User: The target is restriction endonuclease subunit S from Mycoplasmopsis felis, possibly just one domain of it.

Target sequence: MKKVLVPRVRFKGFDEDWKEEKVGSFSEITIGEFVIKTKQNDFYEYPVYNGGITNTGFYKEYNNEGNKIIVSARGANAGYINFSEKRYWAGNSCYSIDLISKRHSNIKFIFYSMLINKYKFDDNKQVGTIPSVSLEDVKNFVIYLTSYSEQQKIVDFFCKIDTLINLYNSKLNKLEQIKESLLQKMFV

Starting minibinder: SELEALKGEERTLEGLLAGIDELYVVNNAGSPRENAALIESARQLARRMLRNTRRRIREVEAQ

Here is the predicted structure of the unmutated complex.
């Protein structure tokens, strides 16, 4: 009997079961191209993503249009999941995920679903190896899909939360800078 | 401007609260009390943030 899945908390008006899908069945997944650090500069427009948790620099060119999911492929943060709304340069230590067709799914819904399931990348560790996520690992990544209309309502909701988080993080960063400055001035 | 930013924040918080008000706990397969407490915790936090934002708007509009 196929397992039937519904979320524990849900928006009113939605009651259909979610369907299991592999990311590879509905996505285009690409690896990027190395760009040497000396060609990067913080004044350039396009963030460069590699195997870390944030962009590693900026570059004058892009190889991805944005609105894509970015999965770190190698290093201590292998399996870390990012999203870039803007055009970016993908290096060779990350995968970029985009939808084959945008008629049935919202890319941000896929991002949030992968984000809460990123632990599923942990299955292939070997003693003495650098952590890595293969292309096949990304293709076989399992998530659950709902209707397009429910996906859009969920995305709208969490995007509001993310907007607020970003606003308050900016305030916290400023407060941390003030704290650091005051510590230097209020102690001998 | 600071007022425009605060009003944008207010609209985002109002939209978030509207979304929270549409959530319900699905029966089965979980801790319904924990799930209901999560919704209520989110509501209370968003309400506090909205009240603080509205107070800041009034302060900016007064001076």
């Amino acid at each position: 009997m196929k397992k039937v899945l519904v979320p524990r908390v849900r928006f009113k008006g939605f009651d259909e079961d979610w369907k299991e899908e592999k990311v590879g069945s509905f996505s285009e997944i690409t690896i990027g191209e190395f760009v040497i650090k000396t060609k990067q500069n913080d004044f350039y427009e396009y963030p460069v993503y590699n195997g870390g948790i944030t962009n590693t620099g900026f570059y004058k060119e892009y190889n991805n249009e944005g609105n894509k999911i970015i999965v770190s492929a190698r290093g201590a943060n292998a399996g870390y999941i990012n999203f870039s709304e803007k055009r970016y340069w993908a290096g060779n230590s990350c995968y970029s995920i985009d939808l084959i067709s945008k008629r049935h799914s919202n890319i941000k819904f896929i991002f949030y679903s992968m984000l809460i399931n990123k632990y599923k990348f942990d299955d292939n560790k070997q003693v003495g190896t650098i952590p890595s996520v293969s292309l096949e690992d990304v293709k076989n990544f399992v998530i659950y899909l709902t209707s397009y209309s429910e996906q859009q309502k969920i995305v709208d909701f969490f995007c509001k939360i993310d907007t607020l988080i970003n606003l308050y993080n900016s305030k916290l960063n400023k407060l941390e800078q003030i704290k650091e400055s005051l510590l230097q001035k209020m102690f001998v | 401007s600071e007022l425009e930013a605060l009003k944008g924040e207010e609209r985002t918080l109002e939209g978030l609260l509207a979304g929270i008000d549409e959530l319900y706990v699905v029966n089965n397969a979980g801790s319904p009390r924990e799930n209901a407490a999560l919704i209520e915790s989110a509501r209370q936090l968003a309400r506090r943030m909205l009240r603080n934002t509205r107070r800041r708007i009034r302060e900016v509009e007064a001076q």

Every structure and binding effect discussed here is computed, not measured.

The first variant is E22R+Y24A+I39L. The binder's E22 forms a salt bridge with target K153, Y24 lies against R10, F11 and K12 and hydrogen-bonds to F14's backbone, and I39 touches V9. Is it predicted to bind more tightly than the start?

Advisor: No, predicted binding is weaker. R22 puts a positive charge near target K153, A24 loses F11 and F14, and L39 keeps V9. Charge repulsion and the missing ring may both contribute.

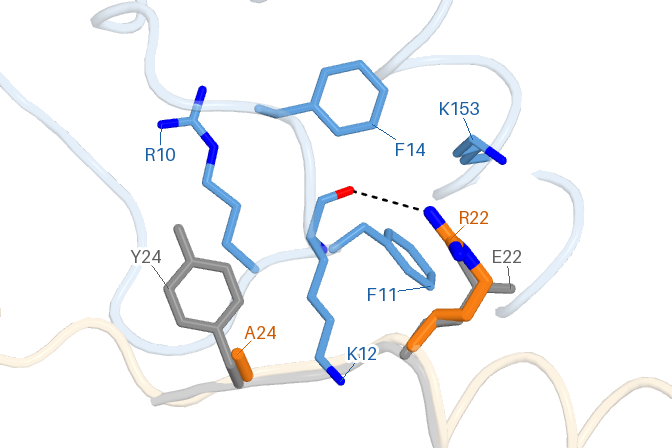
Y24A and E22R by target R10, F11, K12, F14 and K153, with old side chains gray, new ones orange and target residues blue. The close-ups each come from a single predicted structure, whose polar contacts are dashed; some don't hold up in repeat predictions, and the text doesn't count them.

User: In the binder's first helix, E9 meets target L167, Y168 and K171, and L16 rests on F157 and I161. If I skip E9D+L16M, would I miss a better binder?

Advisor: No, computed binding declines. D9 only grazes target L167, apparently too short for the Y168 hydrogen bond or K171 salt bridge. M16 keeps I161 but loses F157.

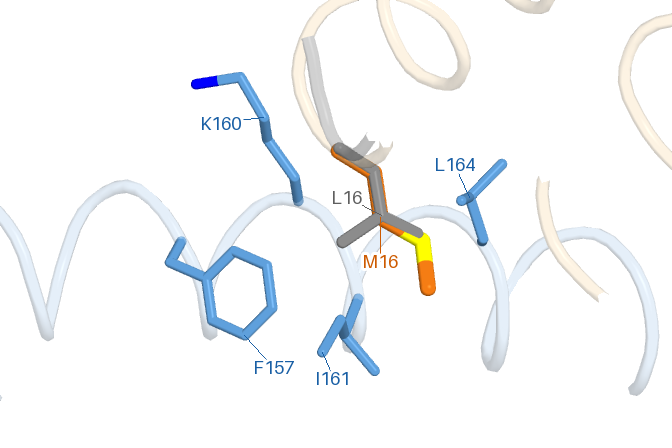
L16M near target F157, K160, I161 and L164.

User: Binder G19 skims target F11 and F157, E22 pairs with K153, and M49, in the second helix, touches Y168. Should I expect G19Q+E22Q+M49R to boost binding?

Advisor: Yes, a boost is predicted, making this the best design so far. Q19 nestles against target F11 and F157 and hydrogen-bonds to D156, K160 and K153's backbone. Q22 gives up the salt bridge, while R49 adds L172. Filling the space beside glycine plausibly helps, though no mutation is isolated.

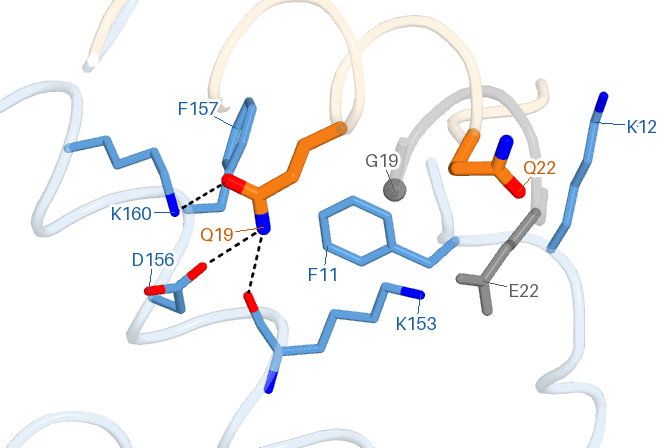
G19Q and E22Q among target F11, K153, D156, F157 and K160.

User: Q19A+A42F+R49M replaces that glutamine and arginine, plus binder A42, which brushes target I178 and L182. Does it bind more tightly in the model?

Advisor: No, modelled binding weakens. A19 retains only target F157, F42 reaches F157 and I161, and M49 trades L172 for L164. The added hydrophobic contact may not repay Q19's lost hydrogen bonds.

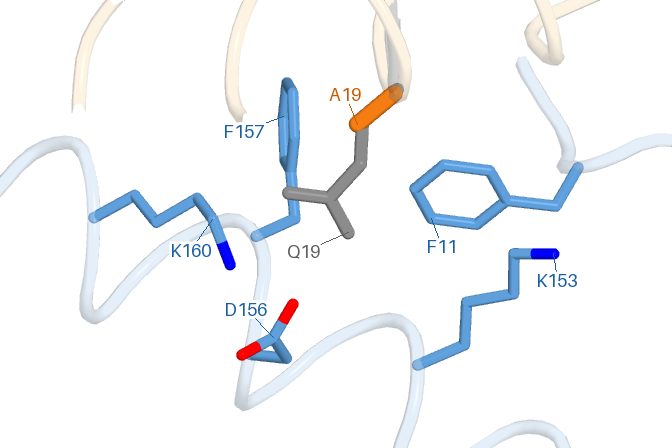
Q19A beside target F11, D156, F157 and K160.

User: On the binder's strand, L23 contacts target V9, F11 and M186. E34 pairs with K185, and R49 touches Y168 and L172. Would dropping L23V+E34R+R49Y mean missing an improvement?

Advisor: No, predicted binding falls sharply. V23 touches target R10 but loses M186, R34 has no lasting contact, and Y49 keeps both partners. The shorter side chain at 23 and the broken salt bridge are likely causes.

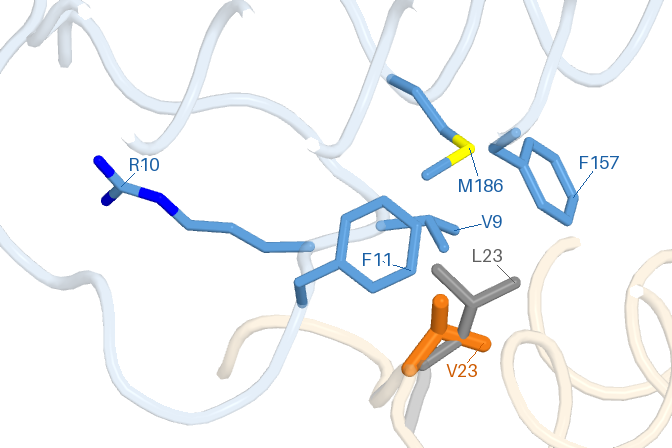
L23V near target V9, R10, F11 and M186.

User: Binder Y24 spans target R10 to K12 and bonds to F14, while G30, in a loop, grazes R8. Should I expect Y24L+G30I to strengthen binding?

Advisor: No, expect a steep decline. The prediction cannot place this binder reliably, so its contacts are unknown. Leucine lacks tyrosine's ring and hydroxyl, and isoleucine might strain the loop, but both explanations are speculative.

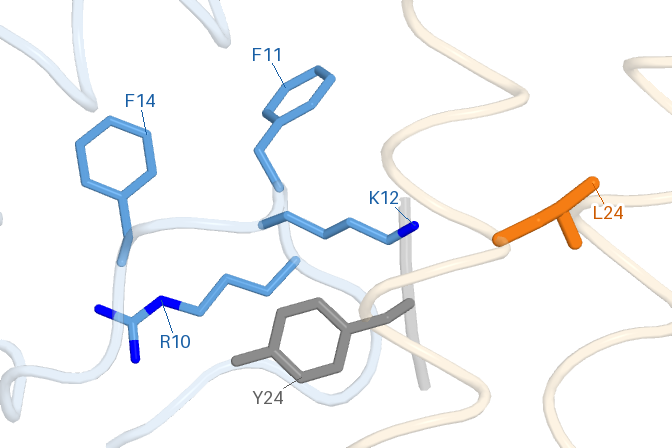
Y24L laid onto the earlier design's pose, by target R10, F11, K12 and F14.

User: Binder L13 leans on target L164, and V25 hardly meets R8. Does L13I+V25Q beat the best design so far?

Advisor: No, computed binding is weaker. I13 keeps target L164, and Q25 just brushes R8 and V9. Neighboring Y24 loses its hydrogen bond to F14, perhaps because the strand shifts.

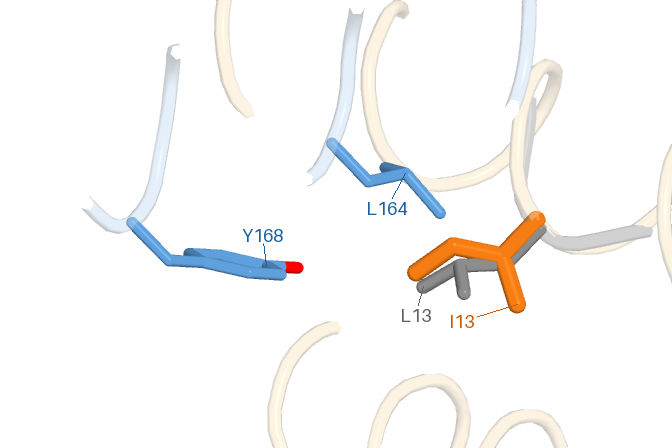
L13I near target L164 and Y168.

User: E34Y+I39F changes the binder residues meeting target K185 and V9, respectively. Would skipping it cost me a better binder?

Advisor: No, predicted binding drops. F39 adds target L182, but Y34 finds no stable partner, and binder N35 loses both V9 and its hydrogen bond to K185. Releasing that lysine may outweigh the extra packing.

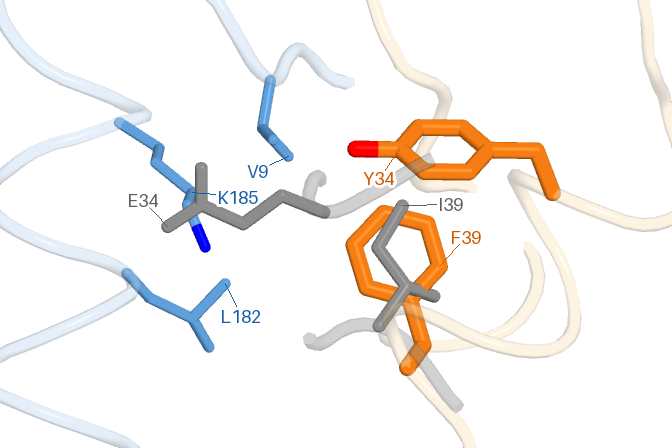
I39F and E34Y by target V9, L182 and K185.

User: Binder V26 touches target R8 and R10, with a backbone bond to R8, and N35 meets V9 and K185. Is V26E+N35Q likely to boost binding?

Advisor: No, a large decline is predicted. E26 gains a salt bridge with target R10, but Q35 touches R8 instead of its former partners. Binder L23 loses M186 and L38 loses S181 and L182, suggesting that this side of the interface loosens.

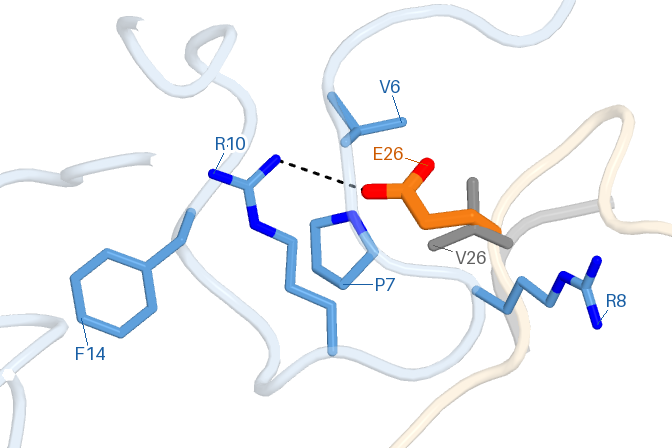
V26E near target V6, R8 and R10.

User: Binder T12 sits against target K160 and L164, while S31, in a loop, has no regular partner. Does T12I+S31D bind more tightly?

Advisor: Yes, modelled binding is tighter, and this becomes the best design so far. I12 covers target K160, T163 and L164, while D31 makes no persistent contact. Isoleucine probably suits this largely nonpolar patch, although D31 could help indirectly.

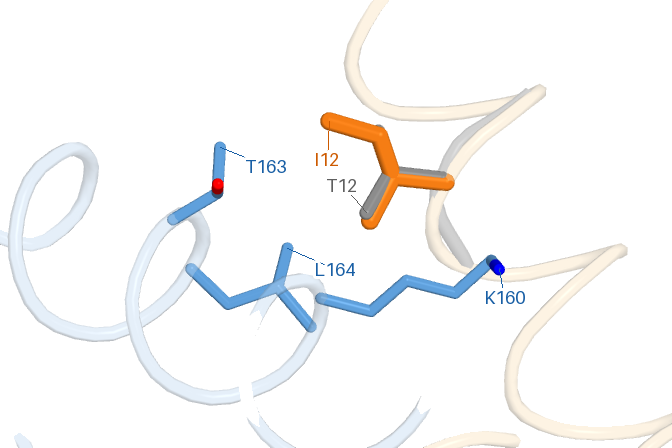
T12I against target K160, T163 and L164.

User: Binder E34 pairs with target K185, and L38 lies on S181, L182 and K185. If I leave out E34R+L38Y, do I miss a gain?

Advisor: No, computed binding is much weaker. Neither new residue stays in contact, and binder N35 again loses its bond to target K185. Arginine probably repels that lysine, and tyrosine may be too bulky for leucine's place.

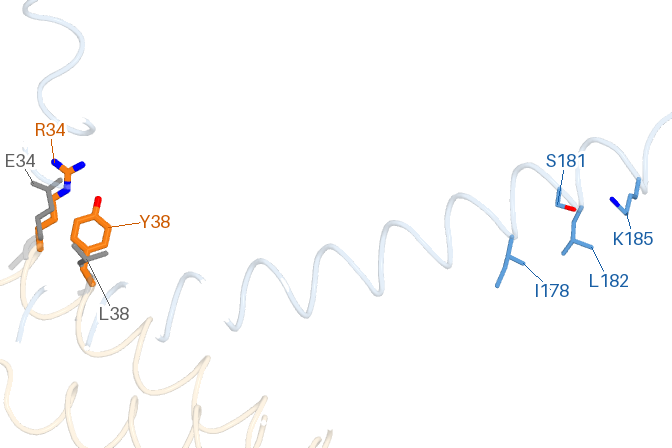
L38Y and E34R by target S181, L182 and K185.

User: I12F+L23I+Y24E alters the new isoleucine, the leucine on target V9, F11 and M186, and the tyrosine along R10 to K12. Should I expect stronger binding?

Advisor: No, expect a decline. F12 and I23 keep their partners, and I23 adds target F157. E24 loses F11, F14 and its packing against R10, while binder Q19 loses F11 and its K160 hydrogen bond. As with Y24A, the missing ring is a plausible culprit.

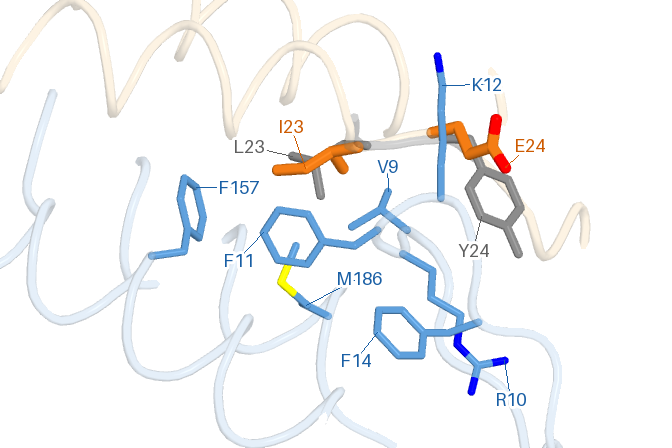
L23I and Y24E near target V9, R10, F11, F14 and M186.

User: L23Q+R48P changes the same leucine and binder R48, which has no consistent target contact. Is predicted binding tighter?

Advisor: No, it is predicted to be far weaker. Q23 keeps target V9 and F11 but loses M186, and binder N35 releases K185. P48 makes no lasting contact. A polar group probably suits the hydrophobic site poorly, and proline may distort the second helix.

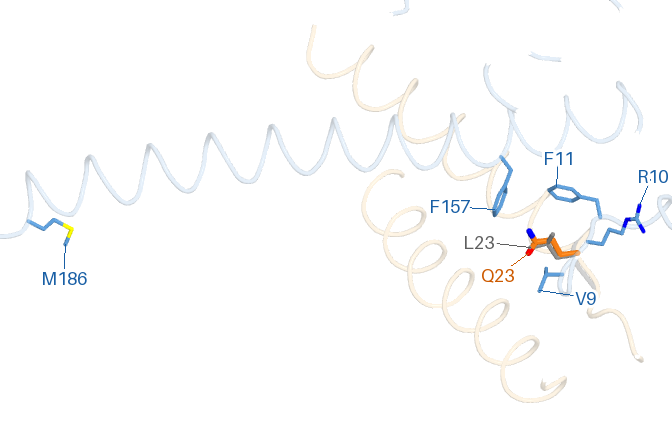
L23Q by target V9, F11 and M186.

User: Binder I20 touches target F157, and Q22 makes a backbone bond to K12. Would discarding I20F+Q22W lose me a better binder?

Advisor: No, modelled binding declines. F20 keeps target F157, and W22 adds packing against K12, but binder Q19 loses F11 and its K160 bond, and R49 loses L172. The larger rings may displace the existing fit.

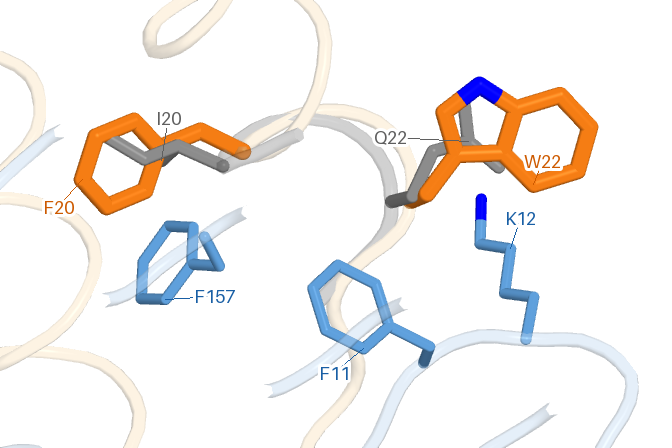
Q22W and I20F near target F11, K12 and F157.

User: Binder L23 meets target V9, F11 and M186, and R49 meets Y168 and L172. Should I expect a boost from L23E+R49E?

Advisor: No, expect a large drop. E23 only skims target R10, F11 and K12, E49 scarcely reaches Y168, and binder Y24 loses its F14 bond. Carboxylates are costly to bury, which likely disfavors them at these hydrophobic sites.

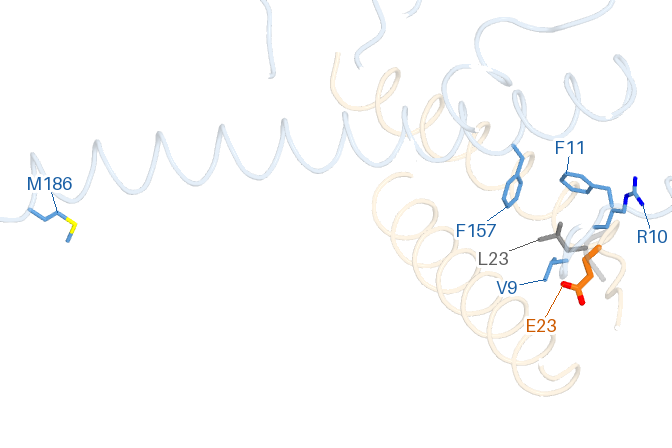
L23E near target V9, R10, F11 and M186.

User: I39V+R49V shortens the binder residue on target V9 and the one on Y168 and L172. Does it bind more tightly than the best design so far?

Advisor: No, predicted binding is much weaker. V39 keeps target V9, and V49 keeps Y168 but loses L172. Binder I12 also loses T163, and L38 loses K185. Smaller side chains may loosen the packing, though these modest changes don't fully explain so large a drop.

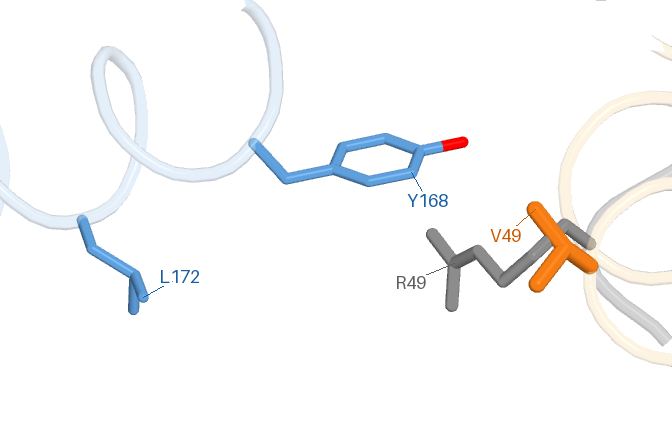
R49V beside target Y168 and L172.

User: Which design is best overall, and what does this target want?

Advisor: The best carries T12I+G19Q+E22Q+S31D+M49R. It is predicted to bind far better than the start, with a confidently modelled interface.

Final sequence: SELEALKGEERILEGLLAQIDQLYVVNNAGDPRENAALIESARQLARRRLRNTRRRIREVEAQ

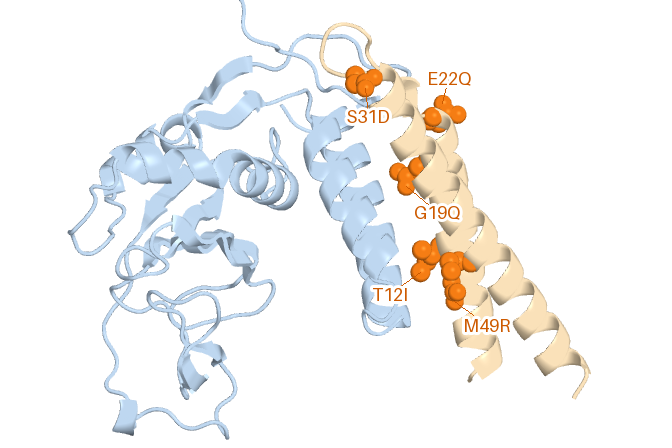
The final complex, with the target pale blue, the binder pale orange and side chains that differ from the start as orange spheres.

The predictions favor a binder whose backbone pairs with target R8, R10 and K12 through positions 26, 24 and 22. Along that stretch, they favor leucine at 23 against target V9, F11 and M186, and tyrosine at 24, reaching F14's backbone.

In the binder's first helix, they favor aliphatic I12, L13, L16 and I20 along the target helix from F157 to L164, with E9 hydrogen-bonding to Y168 and Q19 to D156 and K160. In the second, binder E34 and N35 hold target K185, L38 and I39 cover L182 and V9, L45 meets L175 and I178, and the long R49 spans Y168 and L172.

Since mutations came in groups, individual effects remain inferences. Still, the predictions argue against shortened or polar residues at binder position 23, removing the tyrosine at 24, positive charges facing target K153 or K185, and added bulk that disturbs established contacts.